Side-chain mutations at the interface of a minibinder and a bacterial DUF4258 protein

The target is a bacterial DUF4258 domain-containing protein with the sequence: MMSKFEILTPLNFTVRTSEEYWQKLIVKHPDIADLEAEVRQALNSPDEIRRSSRDPNLLLFYLTLKEKRWVVAVARRLNGDGFLITAYQTDAIKEGETLWHK

The starting design is an 85-residue minibinder with the sequence: QSEEEIRREMIERLRELIKEGAIVYFIEDDPYAVTDSGEFLSLNPEEFPVEAKTRKEKEKKQRQKLLELLKENNIEIDESKIKFI

Structure prediction before any mutation:
């Protein structure tokens, strides 16, 4: 399994993904294929991090792209480490507990 | 490879992941099976309904469709492992 990136977040834990996982993700979300830098920035230097109200192990990392448009990186954190689950663009921030903001 | 064979292979992989304790997430109506070790299976979103009057009703329909698919294939899941984000 080849690593693609390991990104330290403002919450002082690392989110990882593999090359294989990333390739599958961009098939599901082709618009993210050109936004890898923004996904990495969402993990490393987000505008806001929210804990999902639906699963306390899921954290949503928001990065503003432009007015009312964000990239979201969704990571699952277990035992101190994180895995990137998915990423997408949105015009709405989901309900959740704010854990961090700039 | 036929559409039926692709679906059958997906179902067998899903059986394996659920046996390992995978969570099935629906995120933006897109279903994923993910284990604690980071194993990943993309489910086909076209098999799940998206038309409903409310988010709660949509989630109920998607849950029901997933449970029907699993039951038809003799796969049991702890319902707490199905989550809508």
């Amino acid at each position: 399994m080849m690593s693609k990136f390991e990104i330290l977040t403002p919450l002082n834990f690392t989110v990882r993904t593999s090359e294989e996982y990333w390739q599958k993700l961009i098939v599901k979300h082709p618009d993210i294929a050109d936004l890898e830098a923004e996904v990495r920035q969402a993990l490393n230097s987000p505008d806001e991090i929210r804990r999902s109200s639906r699963d306390p192990n899921l954290l949503l990392f928001y990065l503003t792209l432009k007015e009312k448009r964000w990239v979201v990186a969704v990571a699952r954190r277990l035992n101190g480490d994180g895995f990137l689950i998915t990423a997408y663009q949105t015009d709405a921030i989901k309900e959740g507990e704010t854990l961090w903001h700039k | 490879q036929s559409e039926e064979e692709i679906r059958r292979e997906m179902i067998e992989r899903l059986r394996e992941l659920i046996k390992e304790g995978a969570i099935v997430y629906f995120i933006e109506d897109d279903p994923y099976a993910v284990t604690d070790s980071g194993e990943f299976l993309s489910l086909n979103p076209e098999e799940f309904p998206v038309e409903a009057k409310t988010r709660k009703e949509k989630e109920k329909k998607q849950r029901q469709k997933l449970l029907e698919l699993l039951k038809e294939n003799n796969i049991e899941i702890d319902e707490s492992k199905i989550k809508f984000i």

The site spans a target helix bearing Tyr21, Lys24, Leu25 and Lys28, and strands bearing Leu58, Arg76, Phe83, Ile85, Thr86 and Tyr88. Target loops add His29, Arg54, Asp55, Leu78 and Lys94. The binder meets this mixture of hydrophobic and charged groups mainly through its own strands and loops. Every structure and binding outcome described here is computed rather than measured. Each round mutates the best design so far, called the template, and is judged against it.

Round 1 introduces p.Tyr32His in the binder's second strand, where tyrosine lies against target Lys28 and Thr86 and hydrogen-bonds to His29 and Thr86. The variant is predicted to bind about as well as the template, which is retained. The histidine hydrogen-bonds to target Tyr21 and rests on Ile85 and Thr86, suggesting that a smaller polar ring can find comparable interactions.

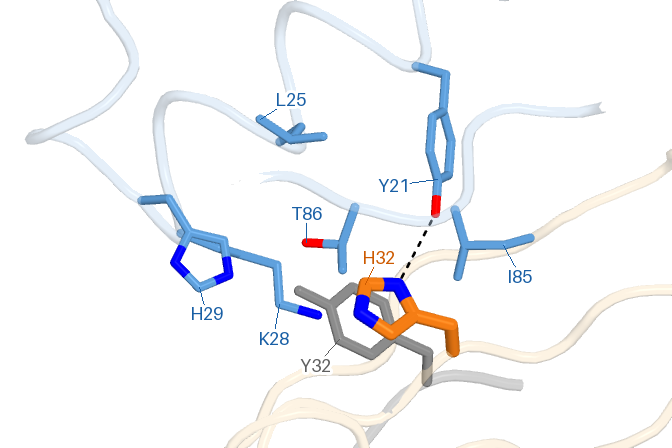
The p.Tyr32His mutation, with the old side chain in gray, the new one in orange, and target residues including Tyr21, His29 and Thr86 in blue. Here and below, any dashes link polar atoms that lie close in one sampled model; only those that persist from model to model count as bonds in the text.

Round 2 combines p.Glu59Asp and p.Ile85Leu. Binder Glu59, in the second helix, forms a salt bridge with target Arg54, while the binder's terminal Ile85 touches target Leu58. What the pair produces is weaker predicted binding, and it is set aside. Asp59 keeps the bridge and Leu85 contacts target Ser52 as well as Leu58, so the contacts do not explain the decline.

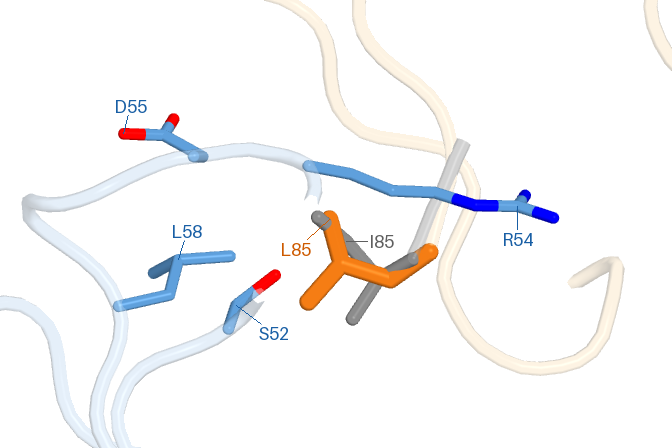
The p.Ile85Leu mutation beside target Ser52, Arg54, Asp55 and Leu58.

Round 3 tests p.Lys83Ser in the fourth strand, where lysine lies against target Asp55 and forms a salt bridge with it. With this mutation applied, modelled binding is greatly reduced, and the template stands. Serine only grazes target Arg54. It probably lacks both the reach and the positive charge needed to engage the aspartate.

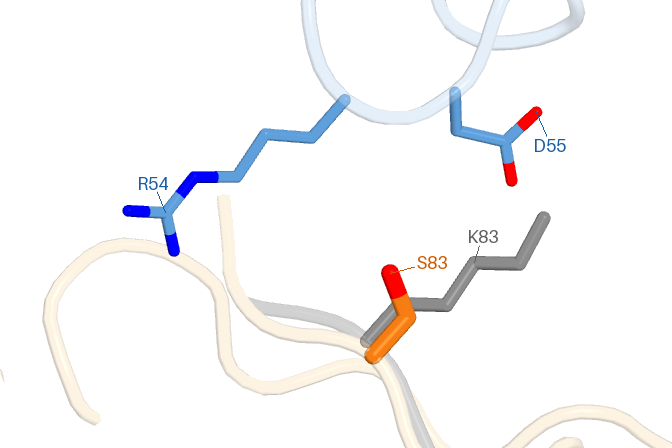
The p.Lys83Ser mutation with target Arg54 and Asp55.

Round 4 pairs p.Ser42Met with p.Glu47Asp. Binder Ser42, in the third strand, touches and hydrogen-bonds to target Lys28, whereas loop residue Glu47 has no stable contact. Under these mutations, predicted affinity goes up, and both enter the template. Met42 lies along target Tyr21, Lys24, Leu25 and Lys28, while Asp47 remains unengaged. Elsewhere, binder Asp30 loses its salt bridge to target Lys28, binder Tyr32 its hydrogen bond to target His29, and binder Val34 its contact with target Ile85. Methionine's broader nonpolar packing on the helix plausibly outweighs these losses, although neither mutation is tested alone.

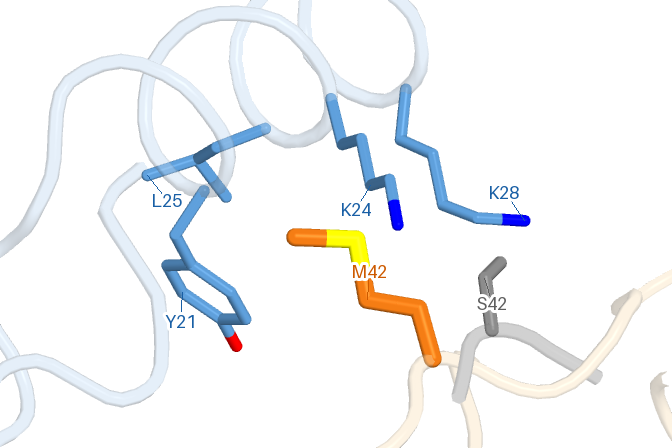
The p.Ser42Met mutation with target Tyr21, Lys24, Leu25 and Lys28.

Round 5 places p.Ile85Glu at the binder's terminus, where isoleucine touches target Leu58. According to the prediction, the binder is about equally good at holding the target, so isoleucine stays. Glutamate hydrogen-bonds to target Ser52, contacts Leu58, Leu60 and Lys94, and makes a backbone hydrogen bond to Lys94. Binder Phe84, however, loses its backbone hydrogen bond to target Arg54. That loss and the cost of partly burying a charge may offset the added contacts.

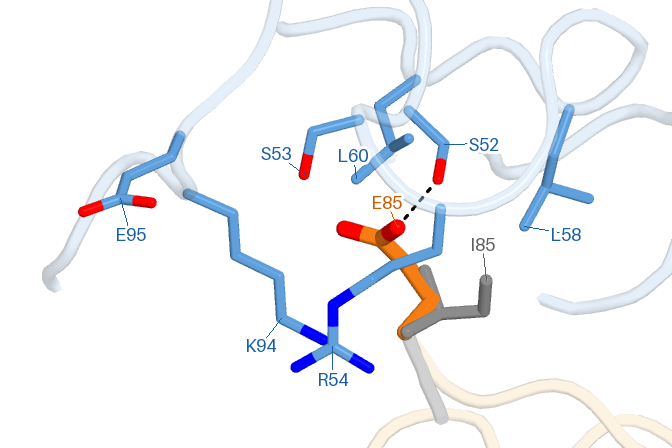
The p.Ile85Glu mutation among target residues including Ser52, Leu58, Leu60 and Lys94.

Round 6 makes p.Tyr25Ile in the first strand. The tyrosine hydrogen-bonds to target Asp55 and Arg76 and nestles against both and Leu58. For this variant, the computed strength of binding shrinks sharply, and the template is kept. Isoleucine retains only the Leu58 contact, and binder Lys83 loses its salt bridge to target Asp55. Some new packing appears elsewhere, but it apparently cannot replace the polar network around the tyrosine hydroxyl.

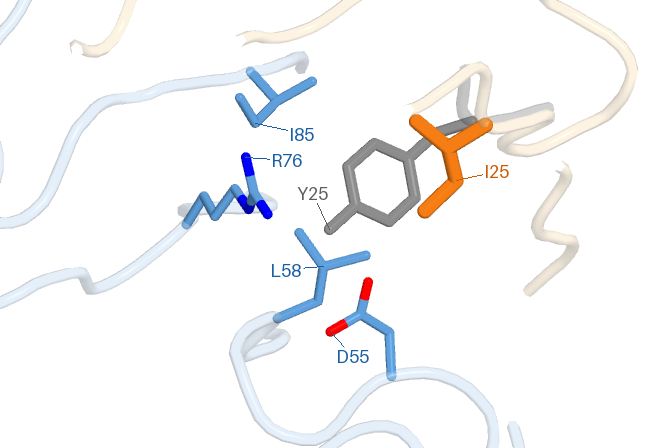
The p.Tyr25Ile mutation with target Asp55, Leu58, Arg76 and Ile85.

Round 7 combines p.Asp36Glu and p.Arg55Glu. Binder Asp36, in a loop, forms a salt bridge with target Arg76 and touches Leu78. Binder Arg55, in the second helix, sits near the like charge of target Arg54. This variant is predicted to bind less well and is not carried forward. Glu36 keeps the Leu78 contact but loses the bridge, Glu55 has no steady partner, and binder Met42 and Leu43 lose their hold on target Lys28. The broken bridge is a plausible cause, though this round alone cannot separate the mutations.

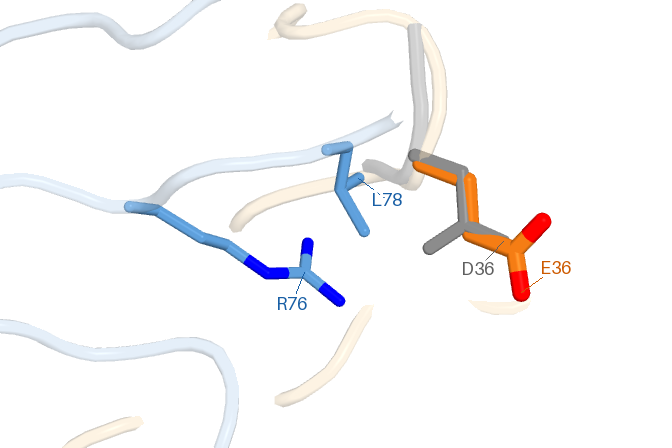
The p.Asp36Glu mutation beside target Arg76 and Leu78.

Round 8 joins p.Ile23Arg to p.Tyr32Asn. Binder Ile23, in the first strand, brushes target Asp55 and Arg76, while binder Tyr32 now rests on target Ile85 and Thr86 and hydrogen-bonds to the latter. The pair produces far weaker predicted binding and is dropped. The model cannot place the binder reliably, so new contacts cannot be read. Removing the ring, adding a positive charge near target Arg76, or both could be responsible.

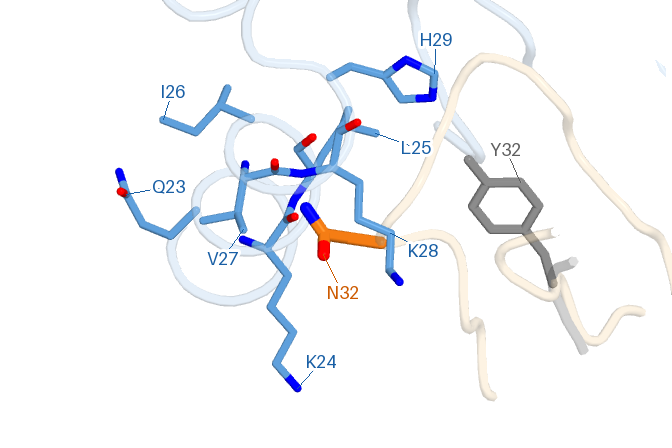
The p.Tyr32Asn mutation, with the variant laid onto the template's pose and target residues Gln23 through His29 drawn.

Round 9 tests p.Glu28Gly with p.Val34Trp. The binder's loop residue Glu28 touches target Tyr88 and forms a salt bridge with Lys94, and its second-strand Val34 touches target Phe83. With both applied, binding is expected to be roughly maintained, and the template is unchanged. Gly28 scarcely reaches target Lys94, whereas Trp34 hydrogen-bonds to target Tyr21 and lies against Tyr21, Phe83 and Ile85. A gain from the large ring may balance the lost bridge, but the separate effects are unknown.

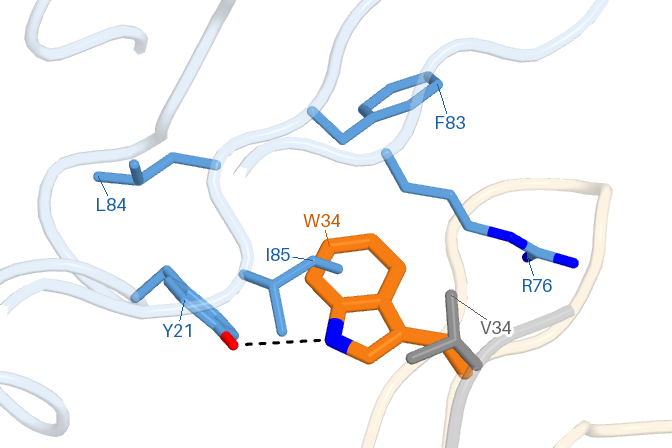
The p.Val34Trp mutation with target residues including Tyr21, Phe83 and Ile85.

Round 10 applies p.Glu28Asp, shortening the side chain that meets target Tyr88 and Lys94. Under this mutation, computed affinity goes down, so glutamate stays. Aspartate still touches Tyr88 but no longer pairs with Lys94, probably for lack of reach. Glycine also gives up this bridge in round 9, where the accompanying tryptophan may compensate.

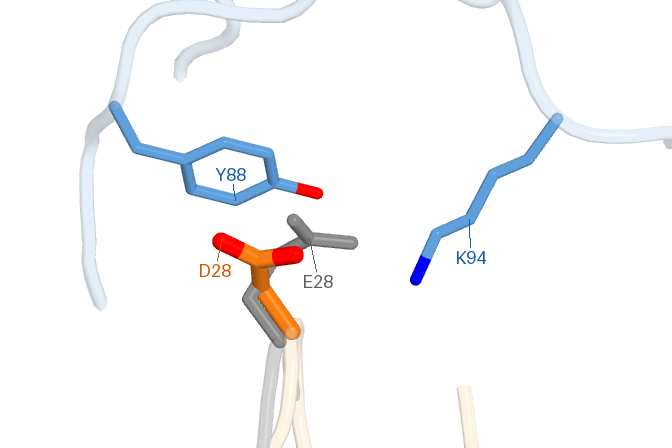
The p.Glu28Asp mutation with target Tyr88 and Lys94.

Round 11 combines p.Tyr32Asn and p.Pro45Gln. The tyrosine contacts target Ile85 and Thr86, and the proline, in a binder loop, only skims target Lys28. According to the prediction, the pair makes the binder far worse at holding the target, and neither is kept. No dependable bound arrangement emerges. Asn32 is shared with round 8 while histidine is tolerated, which suggests that a ring matters here, although asparagine is never tested alone.

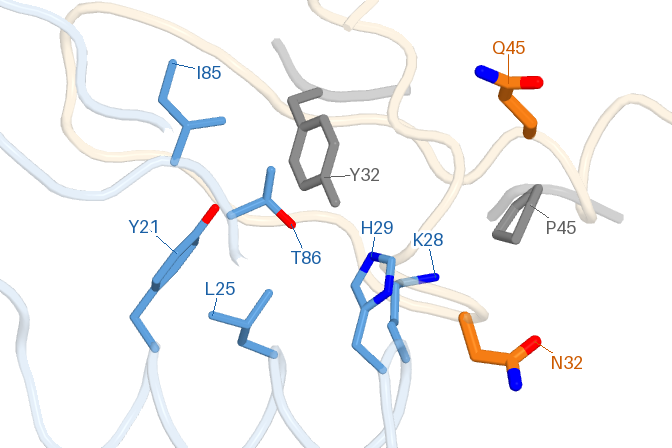
The p.Tyr32Asn and p.Pro45Gln variant laid onto the template's pose, with target residues including Lys28, His29, Ile85 and Thr86.

Round 12 introduces p.Glu68Lys in the second helix, where glutamate has no lasting contact with the target. The predicted strength of binding persists at about the same level, and the template stands. Lysine is equally unengaged, so the charge reversal probably lies too far from the interface to matter.

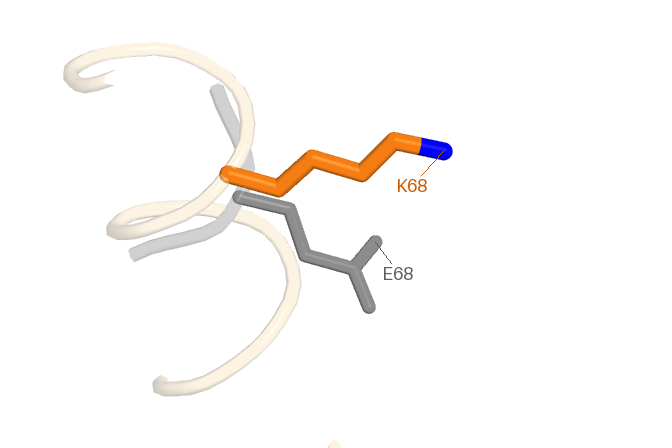
The p.Glu68Lys mutation, with no target residue close enough to be drawn.

Round 13 pairs p.Tyr25Gly with p.Arg55Leu. The tyrosine engages target Asp55, Leu58 and Arg76, and the arginine lies near target Arg54. This variant is predicted to bind much more weakly and is set aside. Its placement is too uncertain to assign contacts. Loss of the tyrosine is the likelier cause given round 6, though a contribution from leucine cannot be excluded.

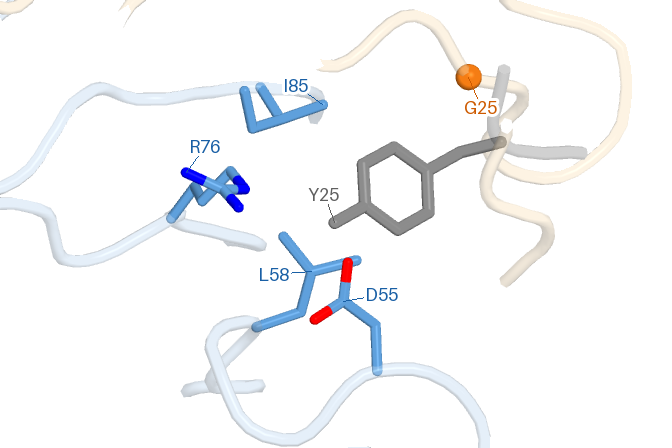
The p.Tyr25Gly mutation with target Asp55, Leu58, Arg76 and Ile85.

Round 14 combines p.Asp36Glu and p.Met42Pro. The aspartate meets target Arg76 and Leu78, and the methionine covers the target helix from Tyr21 to Lys28. What these mutations produce is weaker modelled binding, leaving the template as it is. Glu36 again lacks the salt bridge, and Pro42 touches only target Lys24. Either loss could contribute, and proline may also disturb the strand because it lacks a backbone amide hydrogen.

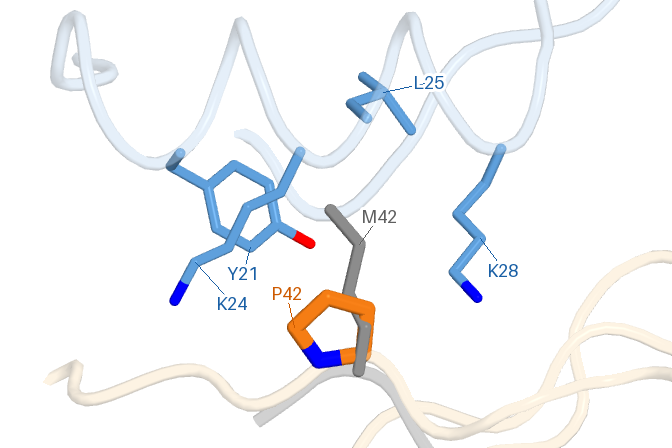
The p.Met42Pro mutation with target Tyr21, Lys24, Leu25 and Lys28.

Round 15 tests p.Asp36Trp alone, replacing the same partner of target Arg76 and Leu78. With it applied, predicted binding is reduced, and aspartate is retained. Tryptophan keeps only the Leu78 contact. Every replacement tried here loses the bridge to Arg76, suggesting that both the charge and the short length of aspartate suit this spot.

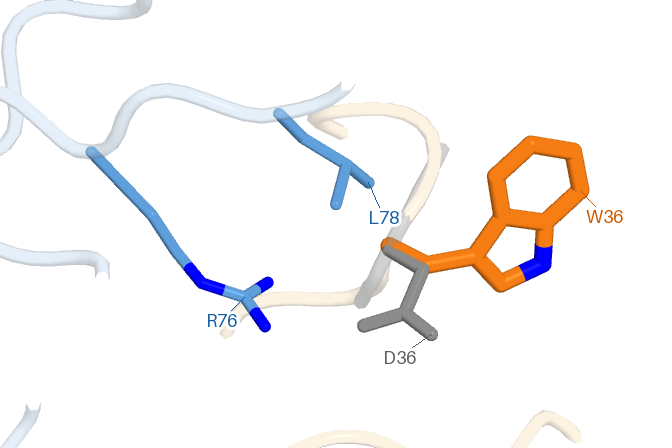
The p.Asp36Trp mutation beside target Arg76 and Leu78.

Round 16 makes p.Phe40Ile in the third strand, where phenylalanine rests on target Tyr21 and Phe83. Under this mutation, predicted affinity goes up, and the variant becomes the template. Isoleucine keeps both contacts and adds target Ile85. Its compact, branched shape may fit this hydrophobic patch more closely than a flat ring does.

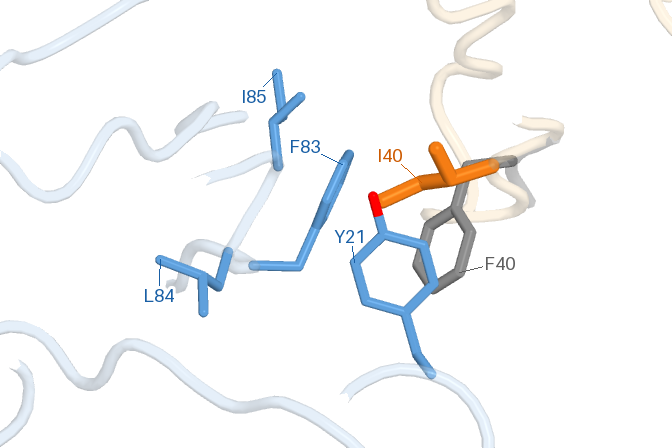
The p.Phe40Ile mutation with target Tyr21, Phe83, Leu84 and Ile85.

Round 17 applies p.Arg55Glu alone, at a binder arginine close to the positive charges of target Arg54 and Lys94. According to the prediction, the binder is scarcely better or worse at holding the target, so arginine stays. Glutamate finds no stable partner. The repulsion therefore seems to cost little, which points toward p.Asp36Glu as the liability in round 7, albeit on a different template.

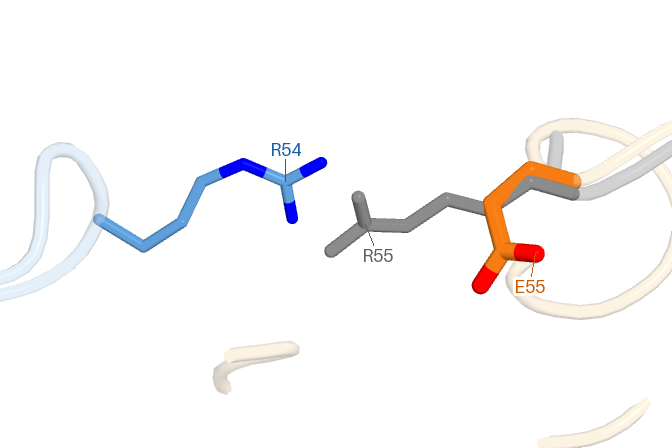
The p.Arg55Glu mutation beside target Arg54.

The best design overall carries p.Phe40Ile, p.Ser42Met and p.Glu47Asp. Its interface is modelled with confidence, and it is predicted to bind far better than the starting design. Its sequence is: QSEEEIRREMIERLRELIKEGAIVYFIEDDPYAVTDSGEILMLNPEDFPVEAKTRKEKEKKQRQKLLELLKENNIEIDESKIKFI

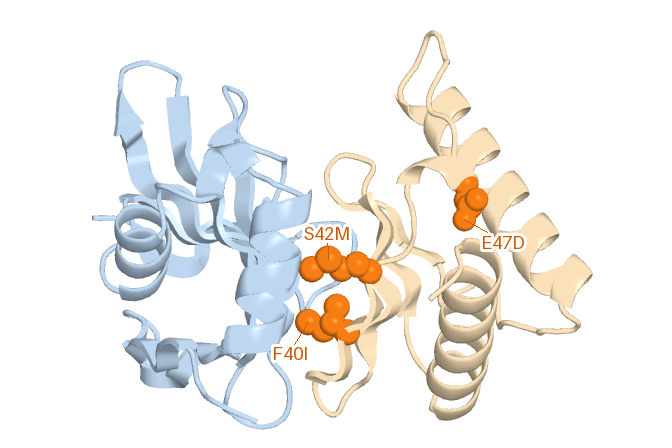
The whole final complex, with the target in pale blue, the binder in pale orange, and side chains that differ from the start as orange spheres.

The predictions favor a binder that combines well-placed polar groups with fitted hydrophobic packing. Binder Tyr25 offers a ring and a hydroxyl to target Asp55, Leu58 and Arg76, and binder Lys83 supplies a long, positive partner for the same aspartate. Position 32 appears to need a ring over target Thr86, either tyrosine or histidine. The acids are favored at particular lengths, with aspartate at binder position 36 for target Arg76 and glutamate at 28 for target Lys94. Around target Tyr21, the favored side chains are a branched isoleucine at 40 and, on evidence from paired mutations, a flexible methionine at 42.

The predictions argue against removing the rings at binder positions 25 and 32, breaking the salt bridges at 28, 36 or 83 without compensation, and probably placing proline at 42. Reversing the charge at binder position 55 or 68, or adding contacts through glutamate at 85, is tolerated but brings no predicted gain.